The site on the cell filamentation protein Fic posed a problem of mixed chemistry. Its largely helical surface placed acidic and basic side chains close to a tyrosine ring and several aliphatic groups, so a binder had to cover nonpolar surface while accommodating charges of both signs.

Target sequence: MNMKGEIILYQTENGQTKIEVVLDNETVWLNQSQMVELFQTSKQNVSLHIRNVFKEGELVEGSVVKEYLTTAKDGKNYKTKYYNLDVIISIGYRVKSHRGTQFRIWATQQLCKAK

Starting binder, 76 residues: SPIVEITLELSDGRRVRGRVDPEVIRYALRGFRLAQRRLERARRSGDRRRIEEAREYLEMAERDIEIFLRLFGEPQ

The predicted pose of the binder on its target:
């Protein structure tokens, strides 16, 4: 399977959380639903913090957000936003999730291997 | 990337040193700098809740730096 970017599996130690993570452009990318699962919080909470990260000027949207086009069964293309590790770090701190540290350690190891 | 020595002064006055590949620690360092800016903005607002939240954010970023240096830095 030759996809743009590599997809690798993140699992928590207890195996209860499994997330397919995109490795691309020397960083990792998650969509909103994946961050909801990672941080074990509400969709509304993640959405709020994403908006606030950019509204407050903590991060600038440019290189930290990208969109993928996917084709649904109705034949239409849909855009899904993915957020890079900078955003994931900020959201993890804002929701005060210990899961953020575990994910960052894992991501660092994967990025070092991909070199 | 060549291994470099980093030295950071934490918010409680402690100094943290380590030898590490800068590519390994760059996101922890970036998170630390962003946390410092968030605390600075919160202090200007005078909002006690915002200040406390920003302080907690900074403490988490500082702990991440220490964890990364322990896990990925050269042994002392």
């Amino acid at each position: 399977m030759n996809m743009k970017g590599e997809i690798i599996l993140y699992q928590t130690e207890n195996g209860q959380t499994k997330i397919e993570v995109v490795l691309d452009n020397e960083t990792v990318w998650l969509n909103q639903s994946q961050m909801v699962e990672l941080f074990q919080t509400s969709k509304q909470n993640v959405s709020l913090h994403i908006r606030n990260v950019f509204k407050e000027g903590e991060l600038v949207e440019g290189s930290v957000v990208k969109e993928y086009l996917t084709t649904a069964k109705d034949g239409k293309n849909y855009k899904t936003k993915y957020y890079n590790l900078d955003v994931i770090i900020s959201i993890g701190y804002r929701v005060k999730s210990h899961r953020g540290t575990q994910f960052r350690i894992w991501a660092t190891q994967q990025l070092c291997k991909a070199k | 990337s060549p291994i470099v020595e980093i030295t950071l002064e934490l918010s409680d006055g402690r100094r943290v040193r380590g030898r590490v590949d800068p590519e390994v620690i760059r996101y922890a360092l970036r998170g630390f700098r962003l946390a410092q800016r968030r605390l600075e903005r919160a202090r200007r607002s005078g909002d006690r809740r915002r200040i406390e939240e920003a302080r907690e954010y900074l403490e988490m970023a500082e702990r991440d730096i220490e964890i990364f240096l322990r896990l990925f830095g050269e042994p002392q």

All structures and changes in binding described here were computed by a predictive model, with no laboratory measurement.

The starting binder presented two helices. From the first, Tyr27 lay against the target's Leu85, Asp86 and Ile89, and Arg30 formed a salt bridge with that aspartate. From the second, Tyr57, Met60, Ala61 and Asp64 surrounded target Tyr93, while Phe68, Leu71 and Phe72 covered the target helix between Arg104 and Gln109. This design served as the initial running best.

The first trial changed binder Tyr57 to Arg and scored about level with the running best, so it was not kept. Tyrosine had hydrogen-bonded to target Glu58 and Ser90. Arginine formed a salt bridge with Glu58 and still lay against target Tyr93, but brought its charge near target Arg94. The gains and costs may have cancelled.

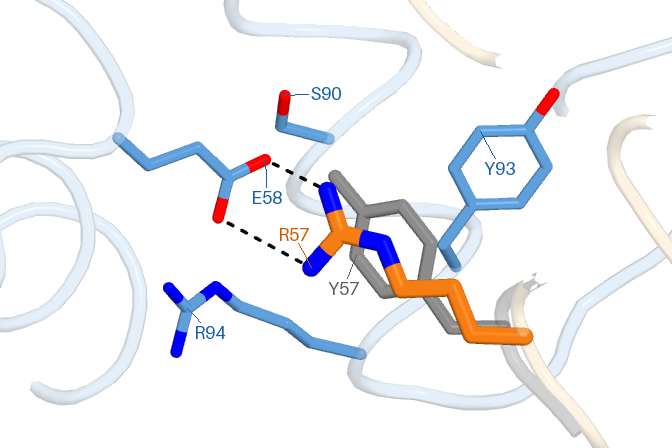
Binder Tyr57 to Arg, with the old side chain in gray, the new one in orange and target Glu58, Ser90, Tyr93 and Arg94 in blue. These views use one predicted model apiece and draw its polar contacts as dashes; the text goes by what most predictions agree on, which may be fewer bonds.

Changing binder Asp64 to Arg was predicted to weaken binding greatly. The aspartate had made hydrogen bonds to target Tyr93 and Thr101 and a salt bridge with target Arg104. The variant could not be placed reliably, plausibly because a long cation now faced a group that had been paired with a compact anion.

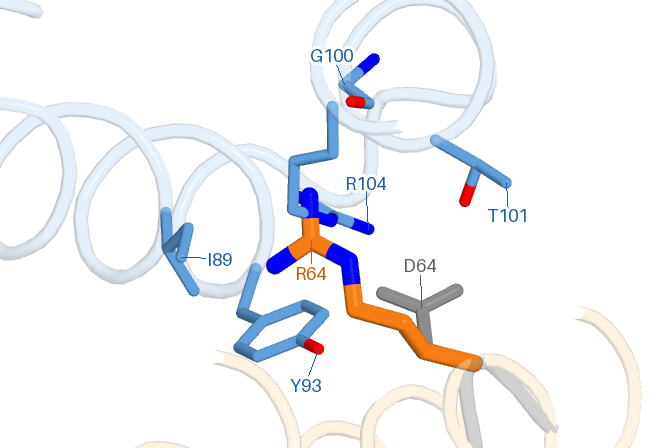
Binder Asp64 to Arg, laid onto the earlier pose, near target Tyr93, Thr101 and Arg104.

Next came binder Met60 to Glu, which scored below the running best. Methionine had rested against target Tyr93 and Lys96, whereas glutamate kept only the tyrosine contact. No salt bridge to the lysine appeared, suggesting that this position made better use of the lysine's hydrocarbon stem than of its charge.

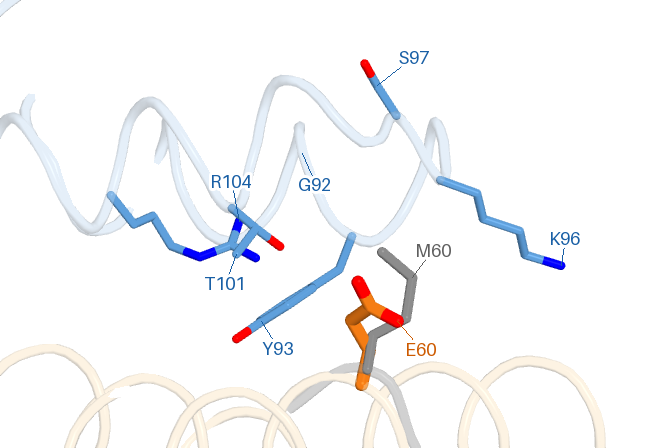
Binder Met60 to Glu, with target residues including Tyr93 and Lys96.

With binder Phe68 changed to Pro, predicted affinity was lower. The phenyl ring had covered target Arg104, Ile105 and Thr108, and the variant's position on the target was uncertain. Proline offers less surface and lacks the amide hydrogen used in helical bonding, so it may have disturbed both the packing and the second helix.

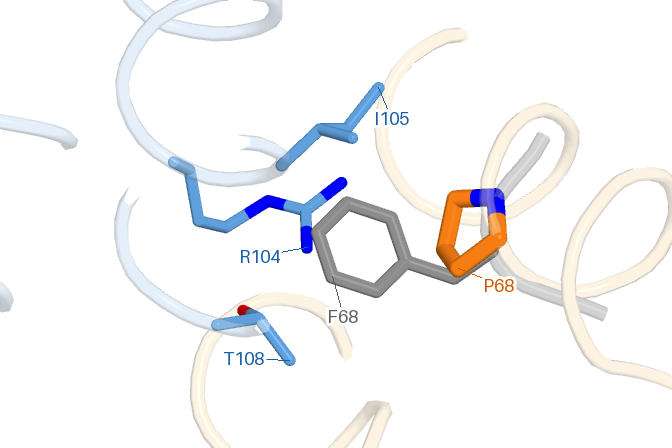
Binder Phe68 to Pro beside target Arg104, Ile105 and Thr108.

The fifth trial combined Arg26 to Asn, Asp64 to Met and Phe68 to Trp in the binder, and it scored far below the running best. Arg26, on the first helix, had only grazed target Glu26, while Asp64 and Phe68 had both engaged target Arg104 and its neighbours. No dependable binding arrangement emerged. Loss of the aspartate was a reasonable suspect, but the effects could not be separated.

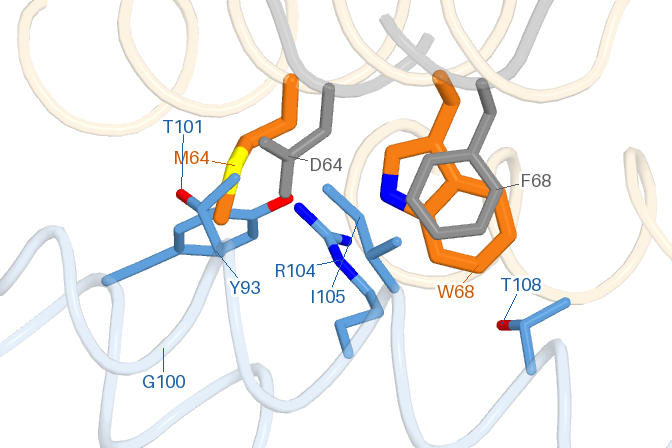
Binder Asp64 to Met and Phe68 to Trp near target Tyr93, Thr101, Arg104, Ile105 and Thr108.

A binder with Ala61 changed to Phe was predicted to bind worse. Both side chains touched target Tyr93, so the ring gained no new partner, and binder Tyr57 lost its packing against target Arg94. The added bulk probably displaced its neighbours.

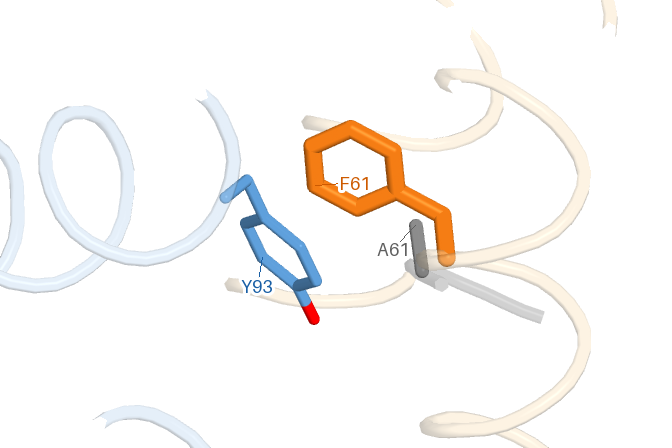
Binder Ala61 to Phe beside target Tyr93.

The mutation of binder Ala28 to Val was predicted to strengthen binding greatly, and this variant became the running best. Alanine, on the first helix, had made no consistent target contact, while valine just reached target Ile89, Tyr93 and Arg104. Such light contacts hardly explained so large an effect, although the extra methyl groups may have filled a gap or steadied the binder's helices.

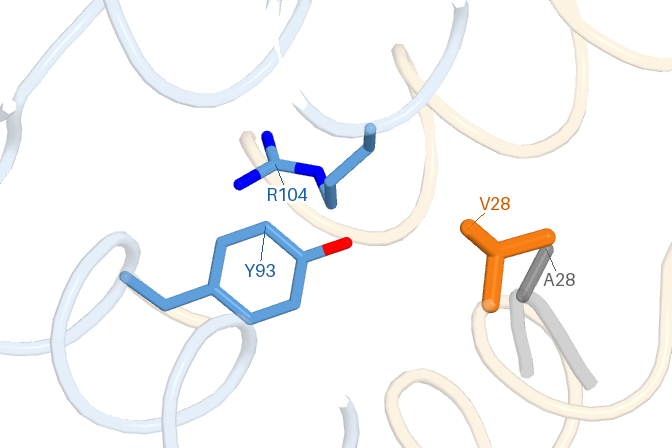
Binder Ala28 to Val near target Tyr93 and Arg104.

On that background, binder Leu34 to Ile, Arg50 to Asp and Glu52 to Ala together scored above the running best, and all were carried forward. Leucine, on the first helix, had brushed target Glu58 and Leu59, whereas isoleucine settled against Glu58. Binder Arg38 gained a salt bridge to the same glutamate, though binder Val24 lost contact with target Thr108. Positions 50 and 52, on the second helix, had no lasting target contact before or after. The contacts pointed toward position 34, but this trial alone could not assign credit.

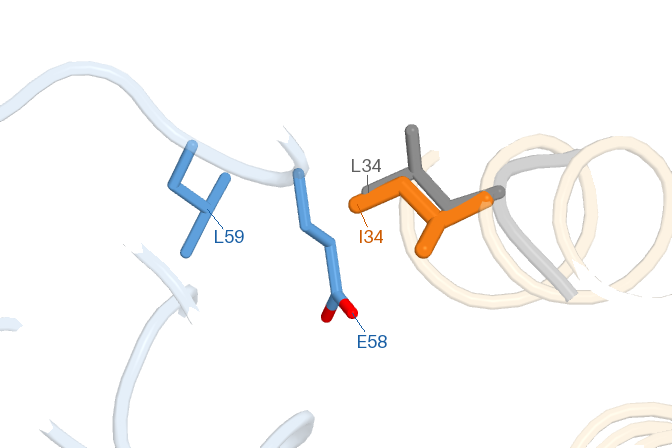
Binder Leu34 to Ile beside target Glu58 and Leu59.

Binder Ala61 to Phe was then tried in the updated design, where predicted affinity was far lower. The ring again met target Tyr93, but binder Arg38 lost its salt bridges to target Glu56 and Glu58, and binder Tyr57 lost its hydrogen bond to target Ser90. In both backgrounds the losses appeared at other residues, as might be expected if a large side chain wedged the surfaces apart.

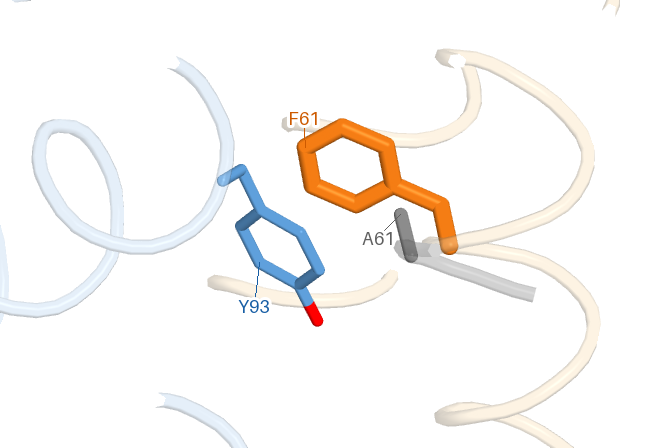
Binder Ala61 to Phe, shown with target Tyr93.

The tenth trial returned binder Ile34 to Leu and scored far below the running best. Leucine still contacted target Glu58, and binder Tyr27 gained packing with target Ile89. However, binder Arg38 lost its bridges to target Glu56 and Glu58, and binder Ile67 parted from target Ile105. Because Asp50 and Ala52 remained in the binder, this reversal isolated the value of isoleucine. Its branch, closer to the backbone than leucine's, may have helped to position the first helix for charge pairing.

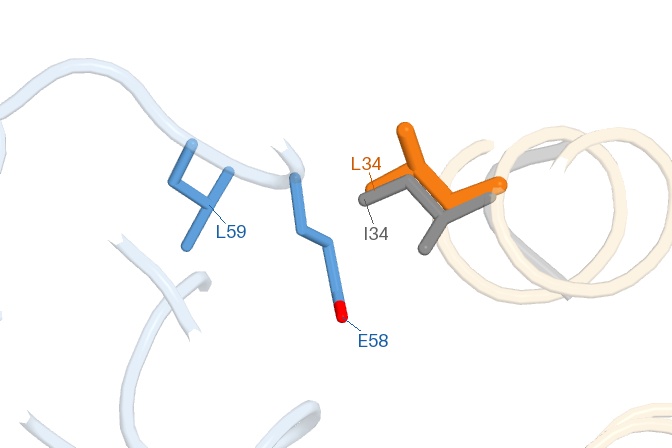
Binder Ile34 to Leu beside target Glu58 and Leu59.

Changing binder Phe68 to Val was predicted to weaken binding sharply. Valine made no sustained target contact where the ring had spanned target Arg104, Ile105 and Thr108. The binder's Arg38 bridges also disappeared, and new packing of binder Ile34 with target Leu59 and binder Asp64 with target Arg104 did not compensate. Nonpolar character was apparently insufficient without reach, a reading that also fitted the proline result.

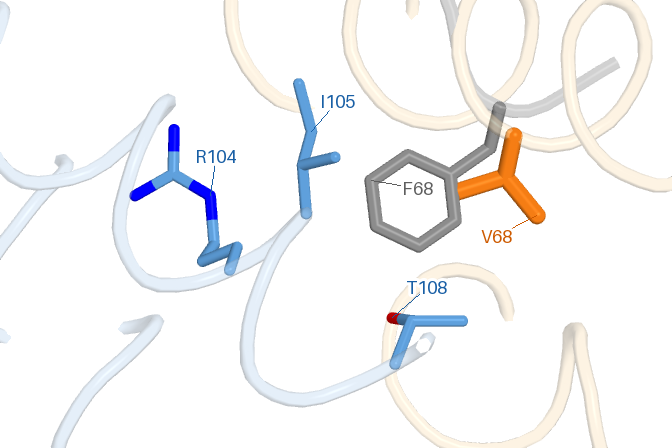
Binder Phe68 to Val with target Arg104, Ile105 and Thr108.

A binder carrying Arg30 to His, Met60 to Tyr and Asp64 to Trp was predicted to bind far worse. The original residues had supplied, respectively, the salt bridge to target Asp86, packing against target Tyr93 and Lys96, and the polar network around target Arg104. The variant's placement was too uncertain to interpret. Lost charge pairs and crowding by the new rings could each have contributed.

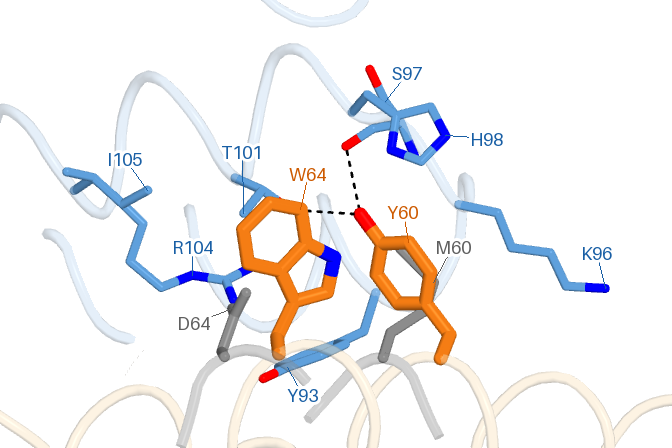
Binder Asp64 to Trp and Met60 to Tyr among target residues including Tyr93, Lys96, Thr101 and Arg104.

Binder Asp64 to Leu, made alone, gave a far lower predicted affinity, and the complex could not be modelled with confidence. Leucine branches much as aspartate does, but its side chain cannot bond to target Tyr93 and Thr101 or pair with target Arg104. Since this neutral replacement was costly too, the earlier arginine result probably reflected loss of the carboxylate as well as any repulsion.

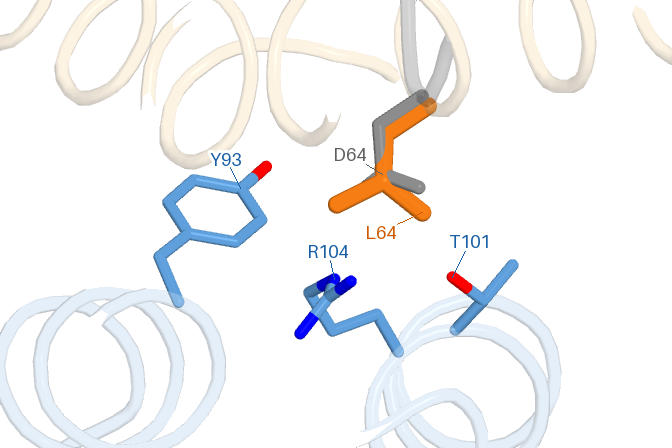
Binder Asp64 to Leu, laid onto the earlier pose, with target Tyr93, Thr101 and Arg104.

Changing binder Arg26 to Ser left predicted affinity essentially unchanged, and the running best stood. The glancing contact with target Glu26 vanished, while binder Val24 regained packing against target Thr108. The arginine seemed to contribute little in this design, despite the opposite charge nearby.

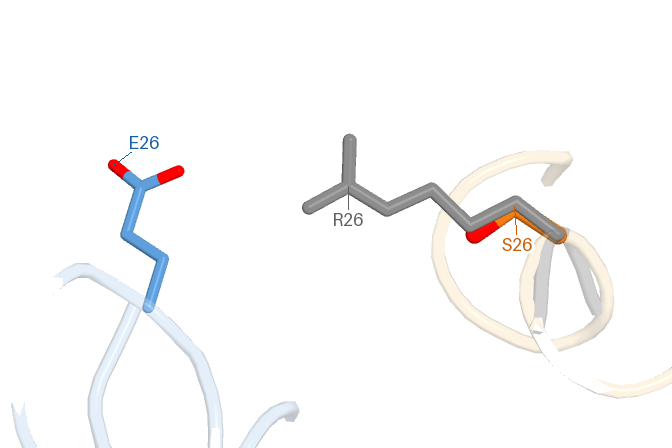
Binder Arg26 to Ser near target Glu26.

The next trial, binder Arg26 to Lys, scored on a par with the running best and was not retained. Lysine preserved the charge but did not hold contact with target Glu26, and binder Arg30 lost its packing against target Asp86. Taken with serine, this suggested a tolerant position at the rim of the interface.

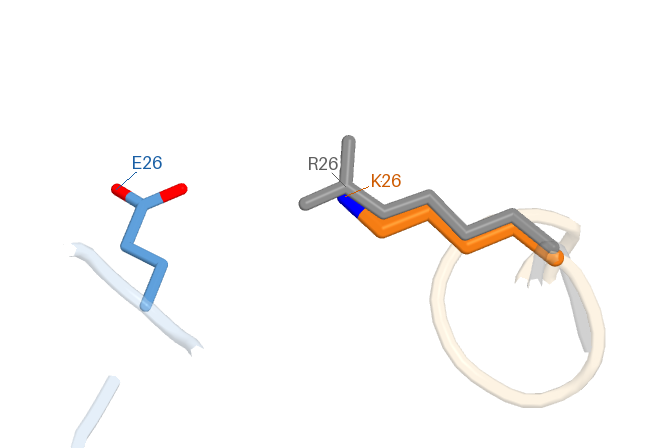
Binder Arg26 to Lys near target Glu26.

Binder Gly18 to Ala was predicted to strengthen binding and was adopted into the running best. Neither residue, in the binder's second strand, made a persistent target contact. Elsewhere, binder Val24 came to rest on target Cys112 and binder Arg26 hydrogen-bonded to the backbone of target Glu26, while binder Ile67 left target Ile105. The effect was presumably indirect: alanine restricts the backbone more than glycine does and may have adjusted the fold supporting the helices.

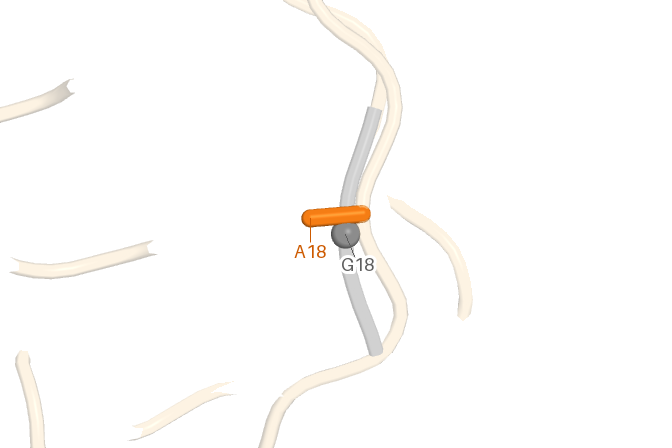
Binder Gly18 to Ala, with no target residue close enough to be drawn.

With binder Arg38 changed to Lys, predicted binding was about the same, and arginine stayed. Lysine kept the salt bridges from the first helix to target Glu56 and Glu58, along with the proximity to the like charge of target Arg94. It added packing against Glu58, and binder Tyr57 gained packing with target Glu58 and Ser90. The positive charge seemed to matter more than the group that carried it.

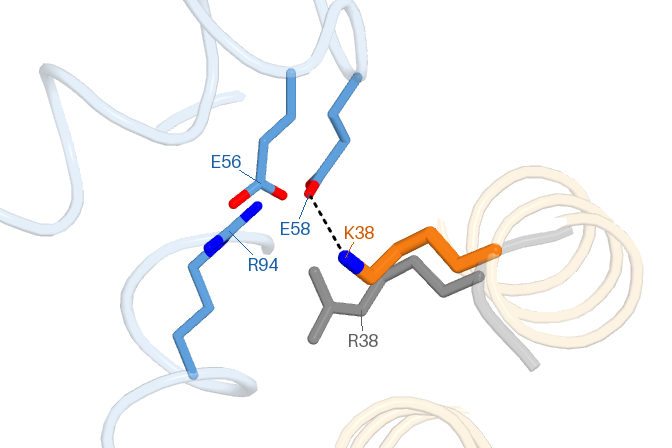
Binder Arg38 to Lys with target Glu56, Glu58 and Arg94.

The mutation of binder Tyr57 to Asp scored far below the running best. Tyrosine had bonded to target Glu58 and Ser90 while lying against target Tyr93 and Arg94. Aspartate instead paired with target Lys96, and the binder shifted. Its Arg30 gained hydrogen bonds to target Ser90 and the Asp86 backbone, and its Tyr27 met target Ile89, but the first helix lost packing with target Cys112 and hydrogen bonds to target Glu26 and Thr27. Given that arginine had been tolerated earlier, the position appeared to suit a long hydrogen-bond donor.

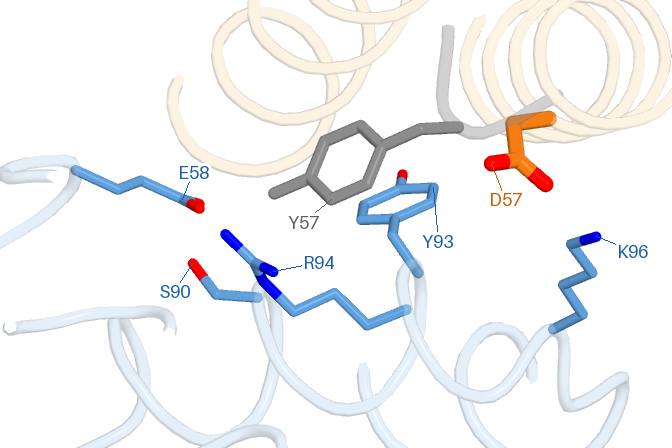
Binder Tyr57 to Asp with target Glu58, Ser90, Tyr93, Arg94 and Lys96.

When binder Ala61 was changed to Lys, the design was predicted to bind far worse. Alanine's methyl group had fitted against target Tyr93, and the lysine variant found no convincing placement. As with phenylalanine, size was a likely cause, perhaps compounded by the cost of burying a charge.

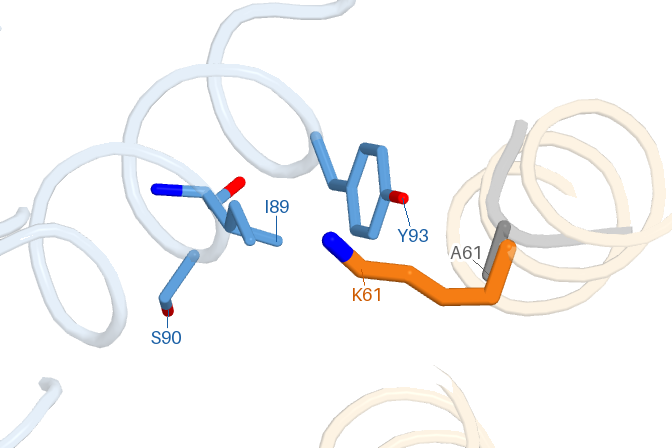
Binder Ala61 to Lys, laid onto the earlier pose, near target Ile89, Ser90 and Tyr93.

The best design overall came from the sixteenth trial and carried Gly18 to Ala, Ala28 to Val, Leu34 to Ile, Arg50 to Asp and Glu52 to Ala. It scored far above the starting binder, and its interface was predicted with confidence.

Final sequence: SPIVEITLELSDGRRVRARVDPEVIRYVLRGFRIAQRRLERARRSGDRRDIAEAREYLEMAERDIEIFLRLFGEPQ

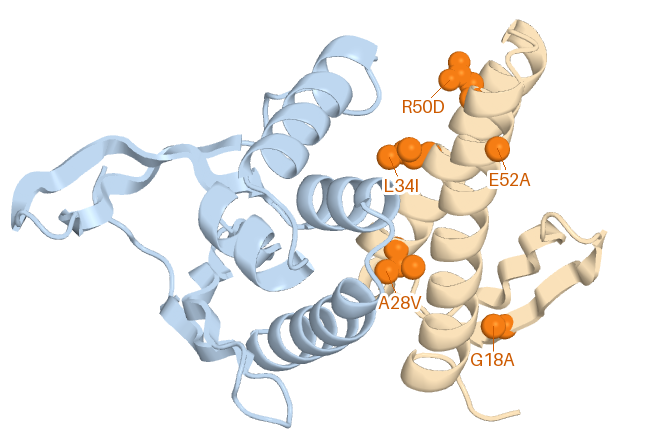
The whole final complex, with the target in pale blue, the binder in pale orange and side chains that differ from the start as orange spheres.

The predictions favored a binder whose second helix fitted closely around target Tyr93. That meant aspartate at binder position 64 to link target Tyr93, Thr101 and Arg104, a small alanine at 61, methionine rather than an acid at 60, and a long donor such as tyrosine or arginine at 57. Farther along, they favored the reach of phenylalanine at 68 over target Ile105 and Thr108. Binder Leu71 and Phe72 extended this patch, and binder Glu56 paired with target Lys96, though none of these was varied.

On the binder's first helix, the predictions favored the beta-branched residues valine at 28 and isoleucine at 34, and accepted either arginine or lysine at 38 opposite target Glu56 and Glu58. Binder Tyr27 and Arg30 covered the region around target Asp86, but their separate contributions were not tested. Alanine was preferred to glycine at 18, away from the interface, and position 26 tolerated serine or lysine before that mutation was made. The changes to avoid, by these predictions, were removing the carboxylate at 64, adding bulk at 61, shortening the side chain at 68, returning to leucine at 34, and placing an acid at 57 or 60.